The target is a stress-response A/B barrel domain-containing protein from Streptosporangiales.

Target sequence: MIYHQVRLAMKPDAPEDQVQHALDLMRTLGEKLDVVEFFMVGRDFGGEFHYGAMYALKDIDAFRTYMYDPLHRQIDAIGLPLTANMISQDLTDDPDPEIGAKIAQVHTDRFSDHPELLGLVESLDAYEGSGVPTDDSKPQS

Starting minibinder sequence: SLLDEIREDLEGLYAELLEPVMSDVEDSFIVAVFQMPDGSYYYVDAEYEDPDDEEEVLAAAEKFKELVREVAERARQ

In silico complex, binder last:
């Protein structure tokens, strides 16, 4: 299983109706895709984040299908401009020793295929995790 | 296709009014993201359930164009 997890802190001036619309599309994505085994979209408490989501994908092929769905791109288009800080992480119990590199390659391929998303990522104050565009100059954890 | 015709129509509208930093036309939605003069981002979208229902899709496209005109008007203030 691969668990794609996001945590979102919204901009102070983000309109509430636009935030709720983005969250509703995130729910629709989880409901629409057969490759999503289960998901959640909800509120985040105890820290700097406001909302979070998790999508459970069976394997790397399901993960690629989820990442490439056009509705995911719509969610990024409307959600990234509303967001100040984001963590995007991929948790896995897949025993494949190459699974981390395969996950990173899906993210790299997606940004390569849709370079307009890179411009929207620049609108964030902070963006951390496995979903960050790869760049040799960027620090690794 | 109907979606290709909508893409071409929107390209003309954007060139006339305001170019988005990102736009898409897909089976279930239309979306555009604009960077406003103050550097902030503003999105517009419209959804439809059936891409083969021409009446539904065309109604969504017309609603979307109206929203684009409103964004462009706001950007010119």
């Amino acid at each position: 299983m691969i668990y794609h997890q996001v945590r979102l802190a919204m901009k102070p001036d983000a309109p509430e109706d636009q935030v709720q619309h983005a969250l509703d599309l995130m729910r629709t994505l989880g409901e629409k895709l057969d490759v999503v085994e289960f998901f959640m979209v909800g509120r985040d408490f105890g820290g700097e984040f406001h909302y979070g989501a998790m999508y459970a994908l069976k394997d790397i092929d399901a993960f690629r299908t989820y990442m490439y769905d056009p509705l995911h791109r719509q969610i990024d288009a409307i959600g990234l401009p509303l967001t100040a800080n984001m963590i995007s992480q991929d948790l896995t119990d897949d025993p494949d020793p190459e699974i981390g590199a395969k996950i990173a390659q899906v993210h790299t391929d997606r940004f390569s295929d849709h370079p307009e998303l890179l411009g929207l990522v620049e609108s964030l104050d902070a963006y951390e995790g496995s979903g960050v565009p790869t760049d040799d100059s960027k620090p690794q954890s | 296709s109907l979606l290709d015709e909508i893409r071409e129509d929107l390209e003309g509208l954007y060139a006339e009014l305001l170019e988005p930093v990102m736009s898409d036309v897909e089976d279930s939605f239309i979306v555009a993201v604009f960077q406003m003069p103050d550097g902030s981002y503003y999105y517009v979208d419209a959804e439809y359930e059936d891409p083969d229902d021409e009446e539904e899709v065309l109604a969504a496209a017309e609603k979307f164009k109206e929203l684009v005109r409103e964004v462009a008007e706001r950007a010119r203030q």

All structures and effects on binding described here are computed, and none has been measured.

The first variant mutates binder Val31 to Thr and Tyr43 to Asp, and it is a far poorer predicted binder than the starting design. Val31, on the binder's second strand, originally rests against target Ala77, while Tyr43, on the third, lies against target Gln18, His21 and Ile78. The variant cannot be placed reliably on the target. Polar groups may be costly beside the nonpolar Ala77 and Ile78, but the effects of the two mutations cannot be separated.

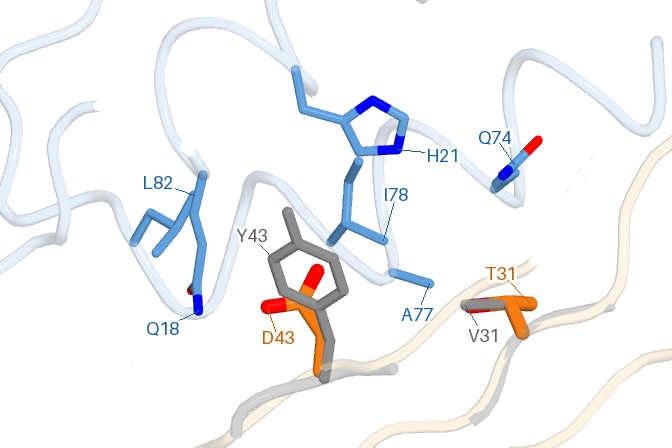
Val31 to Thr and Tyr43 to Asp are overlaid on the earlier design's pose, with old side chains in gray, new ones in orange, and target residues including Gln18, His21, Ala77 and Ile78 in blue. In every panel, a dashed line is a polar contact in that particular model; only those that persist from model to model count as bonds in the text.

Mutating Phe29 to Asn, again in the starting design, is predicted to be strongly deleterious. The phenylalanine projects from the second strand onto target Pro70 and Gln74, and with asparagine there is no dependable model of the complex. A small amide probably cannot replace the broad nonpolar face that the ring presents to this helical surface.

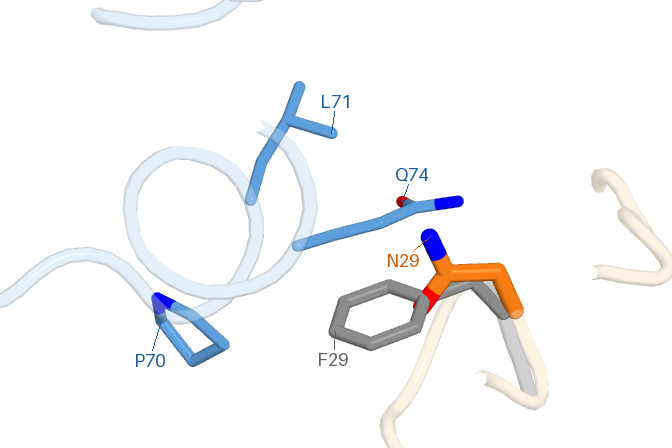
Phe29 to Asn is superimposed on the earlier design's pose beside target Pro70, Leu71 and Gln74.

With Tyr41 mutated to Leu, predicted affinity increases greatly, and this variant becomes the best design so far. On the third strand, the tyrosine touches target Pro81, Leu120 and Ser123, whereas the leucine in this model keeps only Pro81. A shorter contact list does not explain the gain. Leucine may simply be easier to accommodate among the binder side chains that surround it in this design.

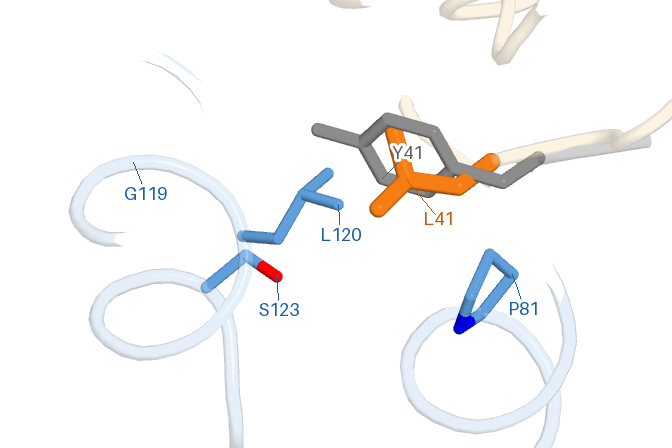
Tyr41 to Leu is shown with target Pro81, Gly119, Leu120 and Ser123.

On the Leu41 design, Val44 to Ile is predicted to be neutral and is not carried forward. Neither side chain makes a lasting contact with the target. Side chains alternate between the faces of a strand, so position 44 probably points away from the face that binder residues 41, 43 and 45 present. Elsewhere, binder Asp24 comes near the similarly charged target Glu116, without evident consequence.

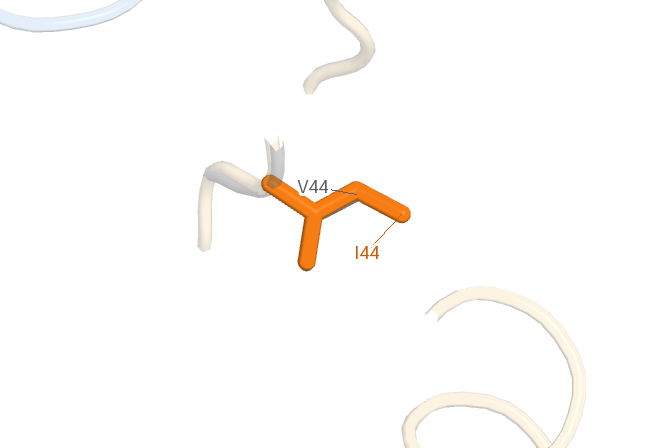
Val44 to Ile is shown with no target residue near enough to be drawn.

The next variant combines Asp24 to Glu with Tyr42 to Val. It ranks better, and both mutations join Leu41 in the best design so far. Asp24, on the first strand, forms a salt bridge with target Arg73. Glutamate keeps that bridge and, being one methylene longer, also lies against the arginine, although its charge is close to target Glu116. Binder position 42 has no consistent target contact as either tyrosine or valine. The closer fit to Arg73 is a plausible source of the gain, but neither mutation is tested alone.

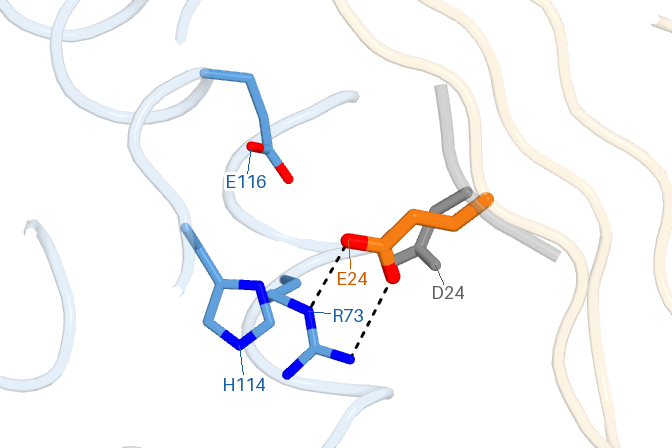
Asp24 to Glu is shown with target Arg73, His114 and Glu116.

Mutating Asp45 to Ala gives a much poorer predicted binder. This third-strand aspartate hydrogen bonds to target His21 and Gln74 and touches target Ile78. With alanine, the binder's position on the target becomes uncertain. A methyl group can make neither hydrogen bond, which suggests that these polar contacts help to hold the strand in place.

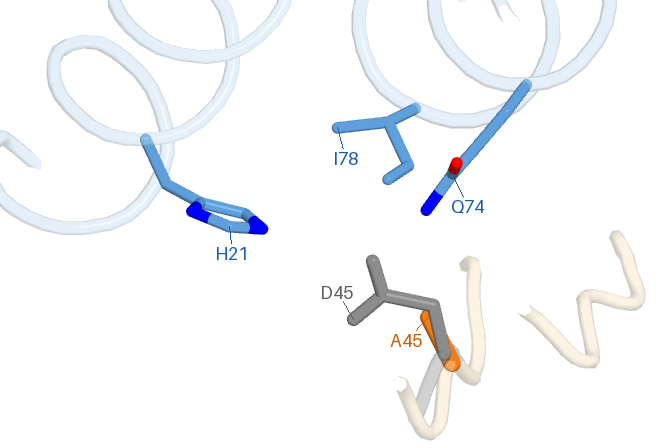
Asp45 to Ala appears alongside target His21, Gln74 and Ile78.

At the same position, Asp45 to His ranks far worse than the best design so far. The histidine sits against target His21 and Ile78, but the hydrogen bonds to His21 and Gln74 are gone, and binder Tyr43 also loses its contact with His21. Taken with the alanine variant, this implies that filling the space is not enough. The site seems to favor a compact carboxylate that can accept hydrogen bonds from both partners.

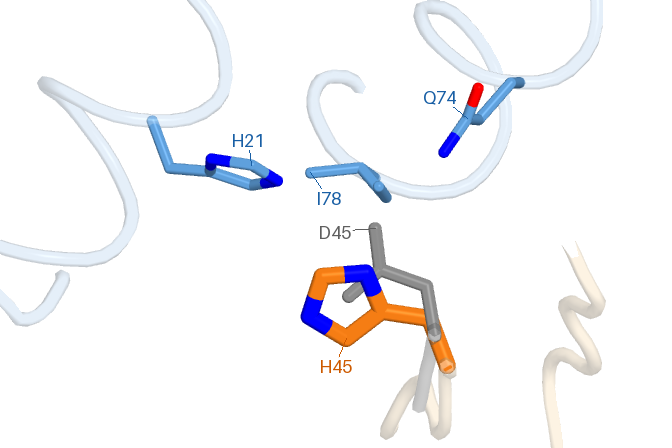
Asp45 to His is drawn with target His21, Gln74 and Ile78.

When Glu24 is mutated to Asn, predicted affinity decreases sharply. The glutamate lies along target Arg73 and pairs with its charge, while the shorter, neutral asparagine only grazes it. Binder Met22 also loses contact with target Leu117. Removing a negative charge from beside target Glu116 evidently does not compensate. Since aspartate and glutamate both form the salt bridge, charge is probably the main requirement here.

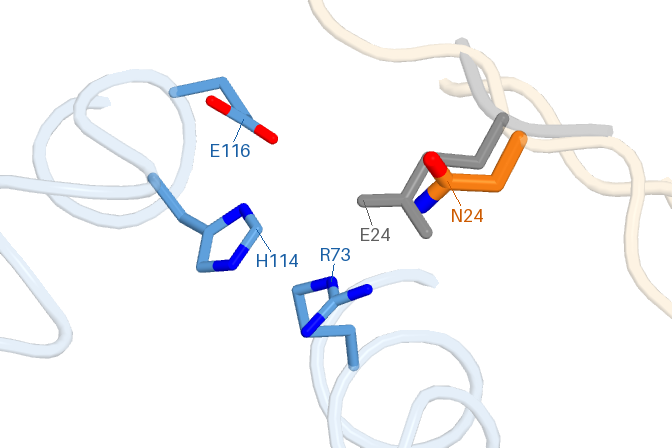
Glu24 to Asn is shown near target Arg73, His114 and Glu116.

The variant with Glu26 mutated to Trp is far inferior by the score. Glu26, also on the first strand, touches target Pro70 and makes its own salt bridge to target Arg73. Tryptophan retains the proline contact but cannot form the bridge. Aromatic bulk appears to be no substitute for the charge pair, even with binder Glu24 still present.

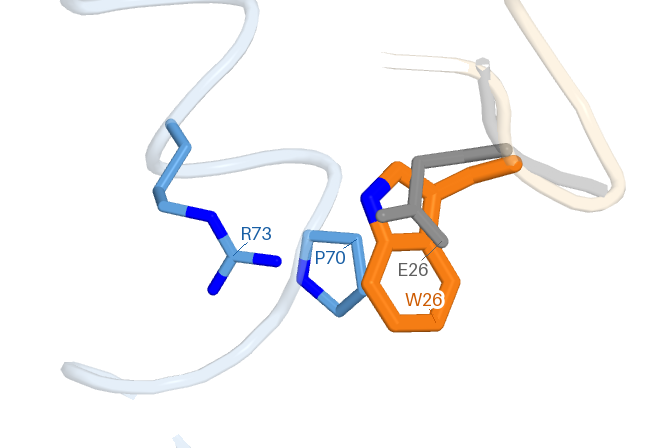
Glu26 to Trp is shown with target Pro70 and Arg73.

Leu41 to Val is predicted to be highly deleterious. In the best design so far, the leucine reaches target Pro81 and Ser123. Valine reaches only Pro81, and binder Tyr43 loses its contact with target His21. Valine is shorter and branches directly beside the backbone, so it may both fall short of the target surface and alter how this strand sits. Nonpolar character alone does not seem sufficient.

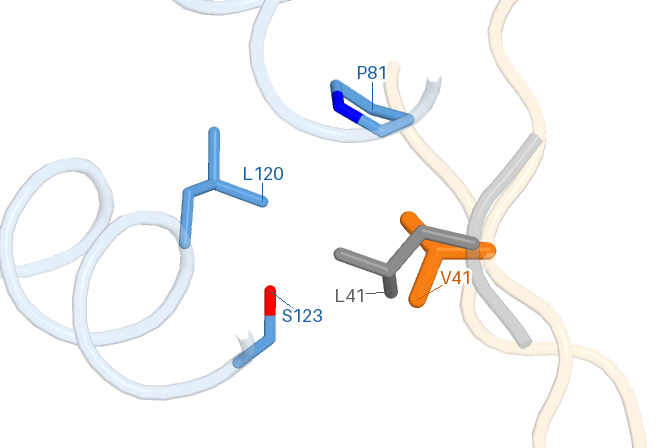
Leu41 to Val appears with target Pro81, Leu120 and Ser123.

Pairing Val21 to Met with Phe29 to Asn produces a variant that ranks far worse. Beforehand, Val21 on the first strand only brushes target Glu116 and Leu120, while Phe29 covers target Pro70 and Gln74. Afterward, no reliable binding arrangement emerges. The earlier result for Asn29 makes loss of the ring the likelier cause, and the effect of Met21 itself remains unknown.

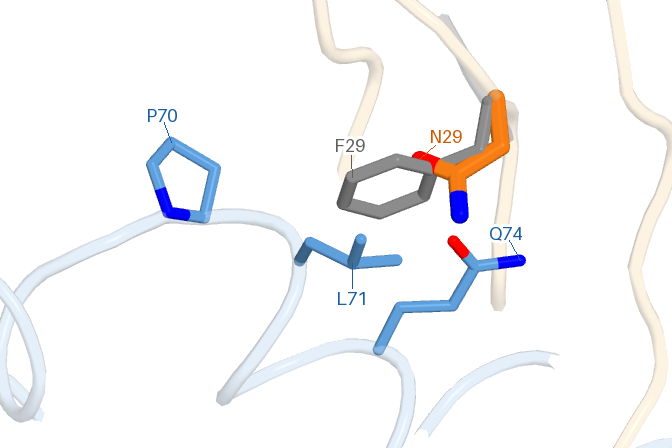
Phe29 to Asn from the double variant is overlaid on the earlier design's pose near target Pro70, Leu71 and Gln74.

Phe29 to Asn alone, now made in the best design so far, again causes a large decrease in predicted affinity. The ring that meets target Pro70 and Gln74 is removed, and the complex can no longer be modelled with confidence. This mutation is therefore enough to produce a loss like that of the preceding pair, and the mutations adopted at binder positions 24, 41 and 42 do not make up for it.

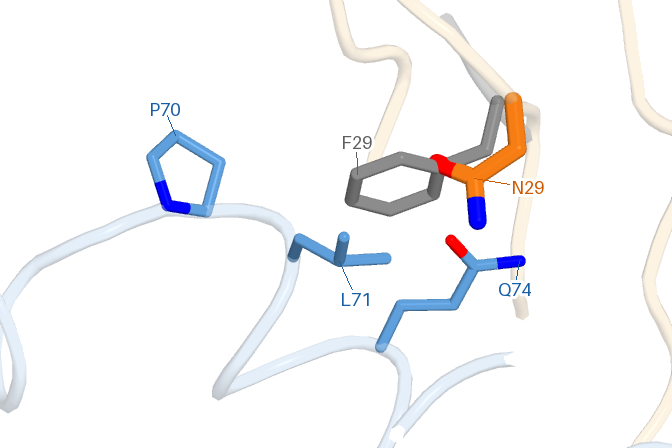
The single mutation Phe29 to Asn is superimposed on the earlier design's pose with target Pro70, Leu71 and Gln74.

Mutating Tyr43 to Gly yields a better predicted binder, which becomes the best design so far. The tyrosine lies against target Gln18, His21 and Ile78, whereas glycine makes only glancing contact with target Gln18, Ala77, Ile78 and Pro81. Its neighbors change too: binder Val31 gains contact with Ile78 and binder Asp45 settles against His21, while binder Glu47 loses its hydrogen bonds to target His21 and Gln74. One reading is that removing the ring lets the sheet seat more comfortably on the target helices, and that this is worth more than the contacts given up.

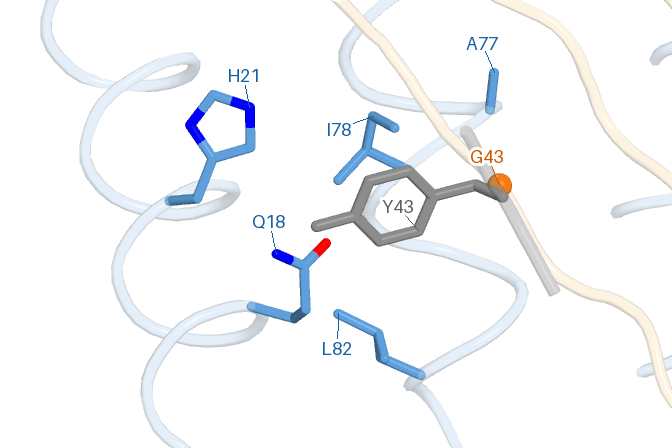
Tyr43 to Gly is shown with target Gln18, His21, Ala77, Ile78 and Leu82.

In the Gly43 design, Val42 to Ser ranks much worse. The valine has only a marginal contact with target Pro81, yet the serine variant has no trustworthy placement on the target. Direct contacts do not account for so large an effect. Valine favors strand structure more than serine does, so a serine next to the flexible Gly43 may weaken the binder's third strand.

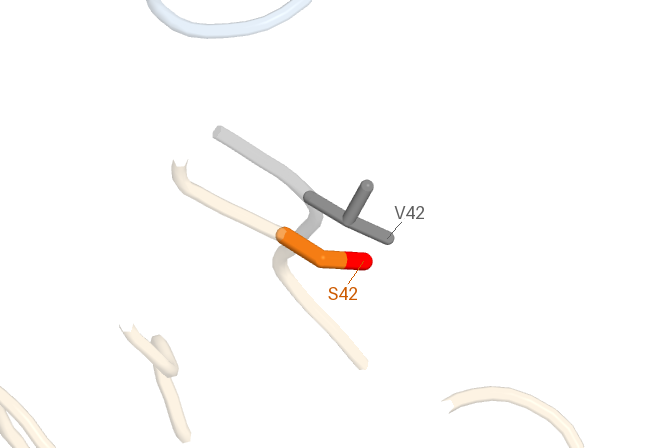
Val42 to Ser is overlaid on the earlier design's pose, with no target residue close enough to appear.

Met22 to Asn is inferior by the score, though the loss is more moderate. From the first strand, methionine spans target Arg73, Ala77, Glu116 and Leu117. Asparagine keeps only Glu116, and the return of a hydrogen bond between binder Glu47 and target Gln74 does not offset the change. A long, flexible, nonpolar side chain seems suited to bridging these two helical stretches of the target.

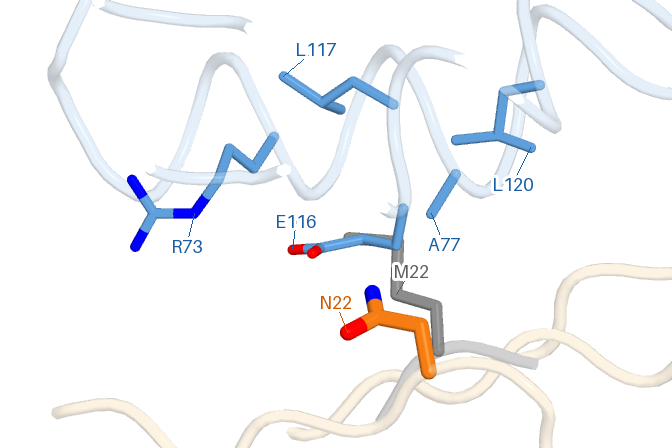
Met22 to Asn is drawn among target Arg73, Ala77, Glu116, Leu117 and Leu120.

With Gly43 mutated to Trp, predicted affinity decreases steeply. Where glycine hardly meets the target, tryptophan contacts target Gln18, His21, Ile78 and Pro81 and hydrogen bonds to the backbone of Ile78. Binder Glu47 also regains its hydrogen bond to target Gln74, but binder Val31 loses Ile78. Both aromatic residues tried at position 43 rank below glycine and lack that Val31 contact. This supports the inference that bulk here interferes with the seating of the sheet, however well the side chain itself engages the target.

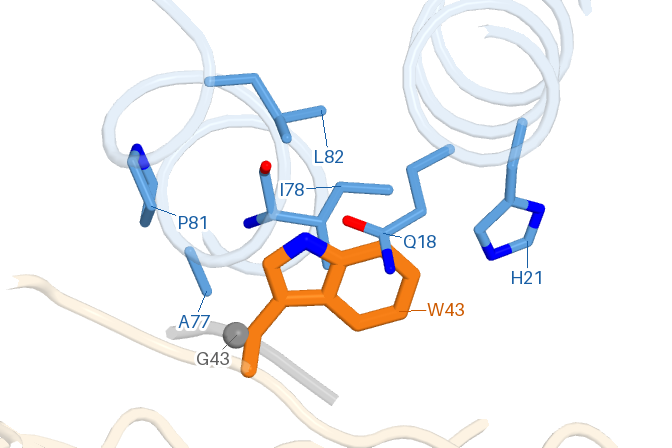
Gly43 to Trp is shown with target residues including Gln18, His21, Ile78 and Pro81.

Mutating Leu41 to Tyr, the starting residue, is predicted to be neutral, and leucine is retained. Both side chains now touch target Pro81, Leu120 and Ser123. Leucine's large earlier advantage thus depends on the rest of the binder. Tyrosine may be easier to fit once the neighboring ring at position 43 is gone, although positions 24 and 42 have also changed since the first comparison.

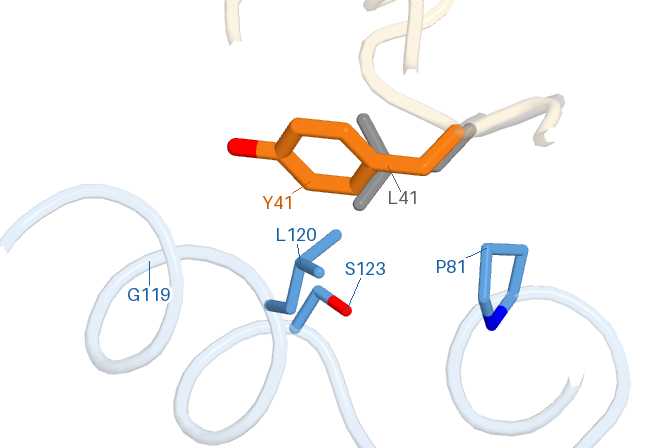
Leu41 to Tyr appears with target Pro81, Gly119, Leu120 and Ser123.

The best design overall carries Asp24 to Glu, Tyr41 to Leu, Tyr42 to Val and Tyr43 to Gly. It is a far better predicted binder than the starting design, and its interface is modelled with confidence.

Final sequence: SLLDEIREDLEGLYAELLEPVMSEVEDSFIVAVFQMPDGSLVGVDAEYEDPDDEEEVLAAAEKFKELVREVAERARQ

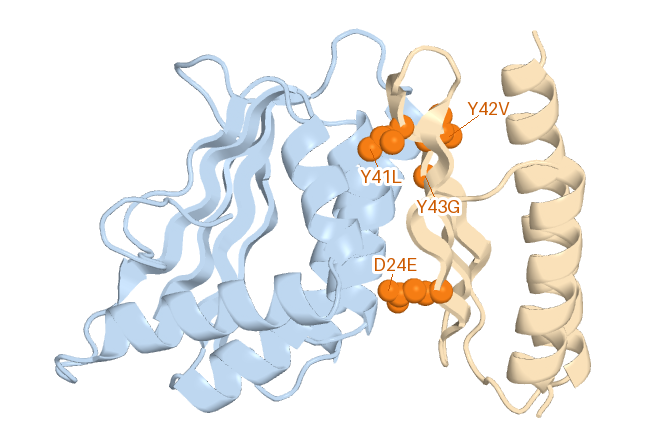
The whole final complex is shown with the target in pale blue, the binder in pale orange, and the side chains that differ from the start as orange spheres.

For this target, the predictions favor a sheet that lays nonpolar side chains across the helices and flanks them with well-placed acids. Binder position 29 does best with its aromatic ring over target Pro70 and Gln74, and position 22 with a long nonpolar side chain reaching target Ala77 and Leu117. Binder Val31 and Val33 complete this surface against target Ile78, Ala77 and Leu120, though neither is tested alone. Acids at binder positions 24 and 26 pair with target Arg73, and binder Asp45 supplies hydrogen bonds to target His21 and Gln74 that neither alanine nor histidine replaces.

Along the rest of the third strand, the predictions favor enough reach at position 41 to meet target Pro81, Leu120 and Ser123, which leucine and tyrosine provide about equally well in the final design. They prefer strand-forming valine to serine at position 42, and glycine to an aromatic ring at position 43. The changes to avoid are neutralizing the acids at 24, 26 or 45, putting small polar residues at 22, 29 or 42, shortening 41 to valine, and filling 43 with a bulky side chain, even one that adds contacts.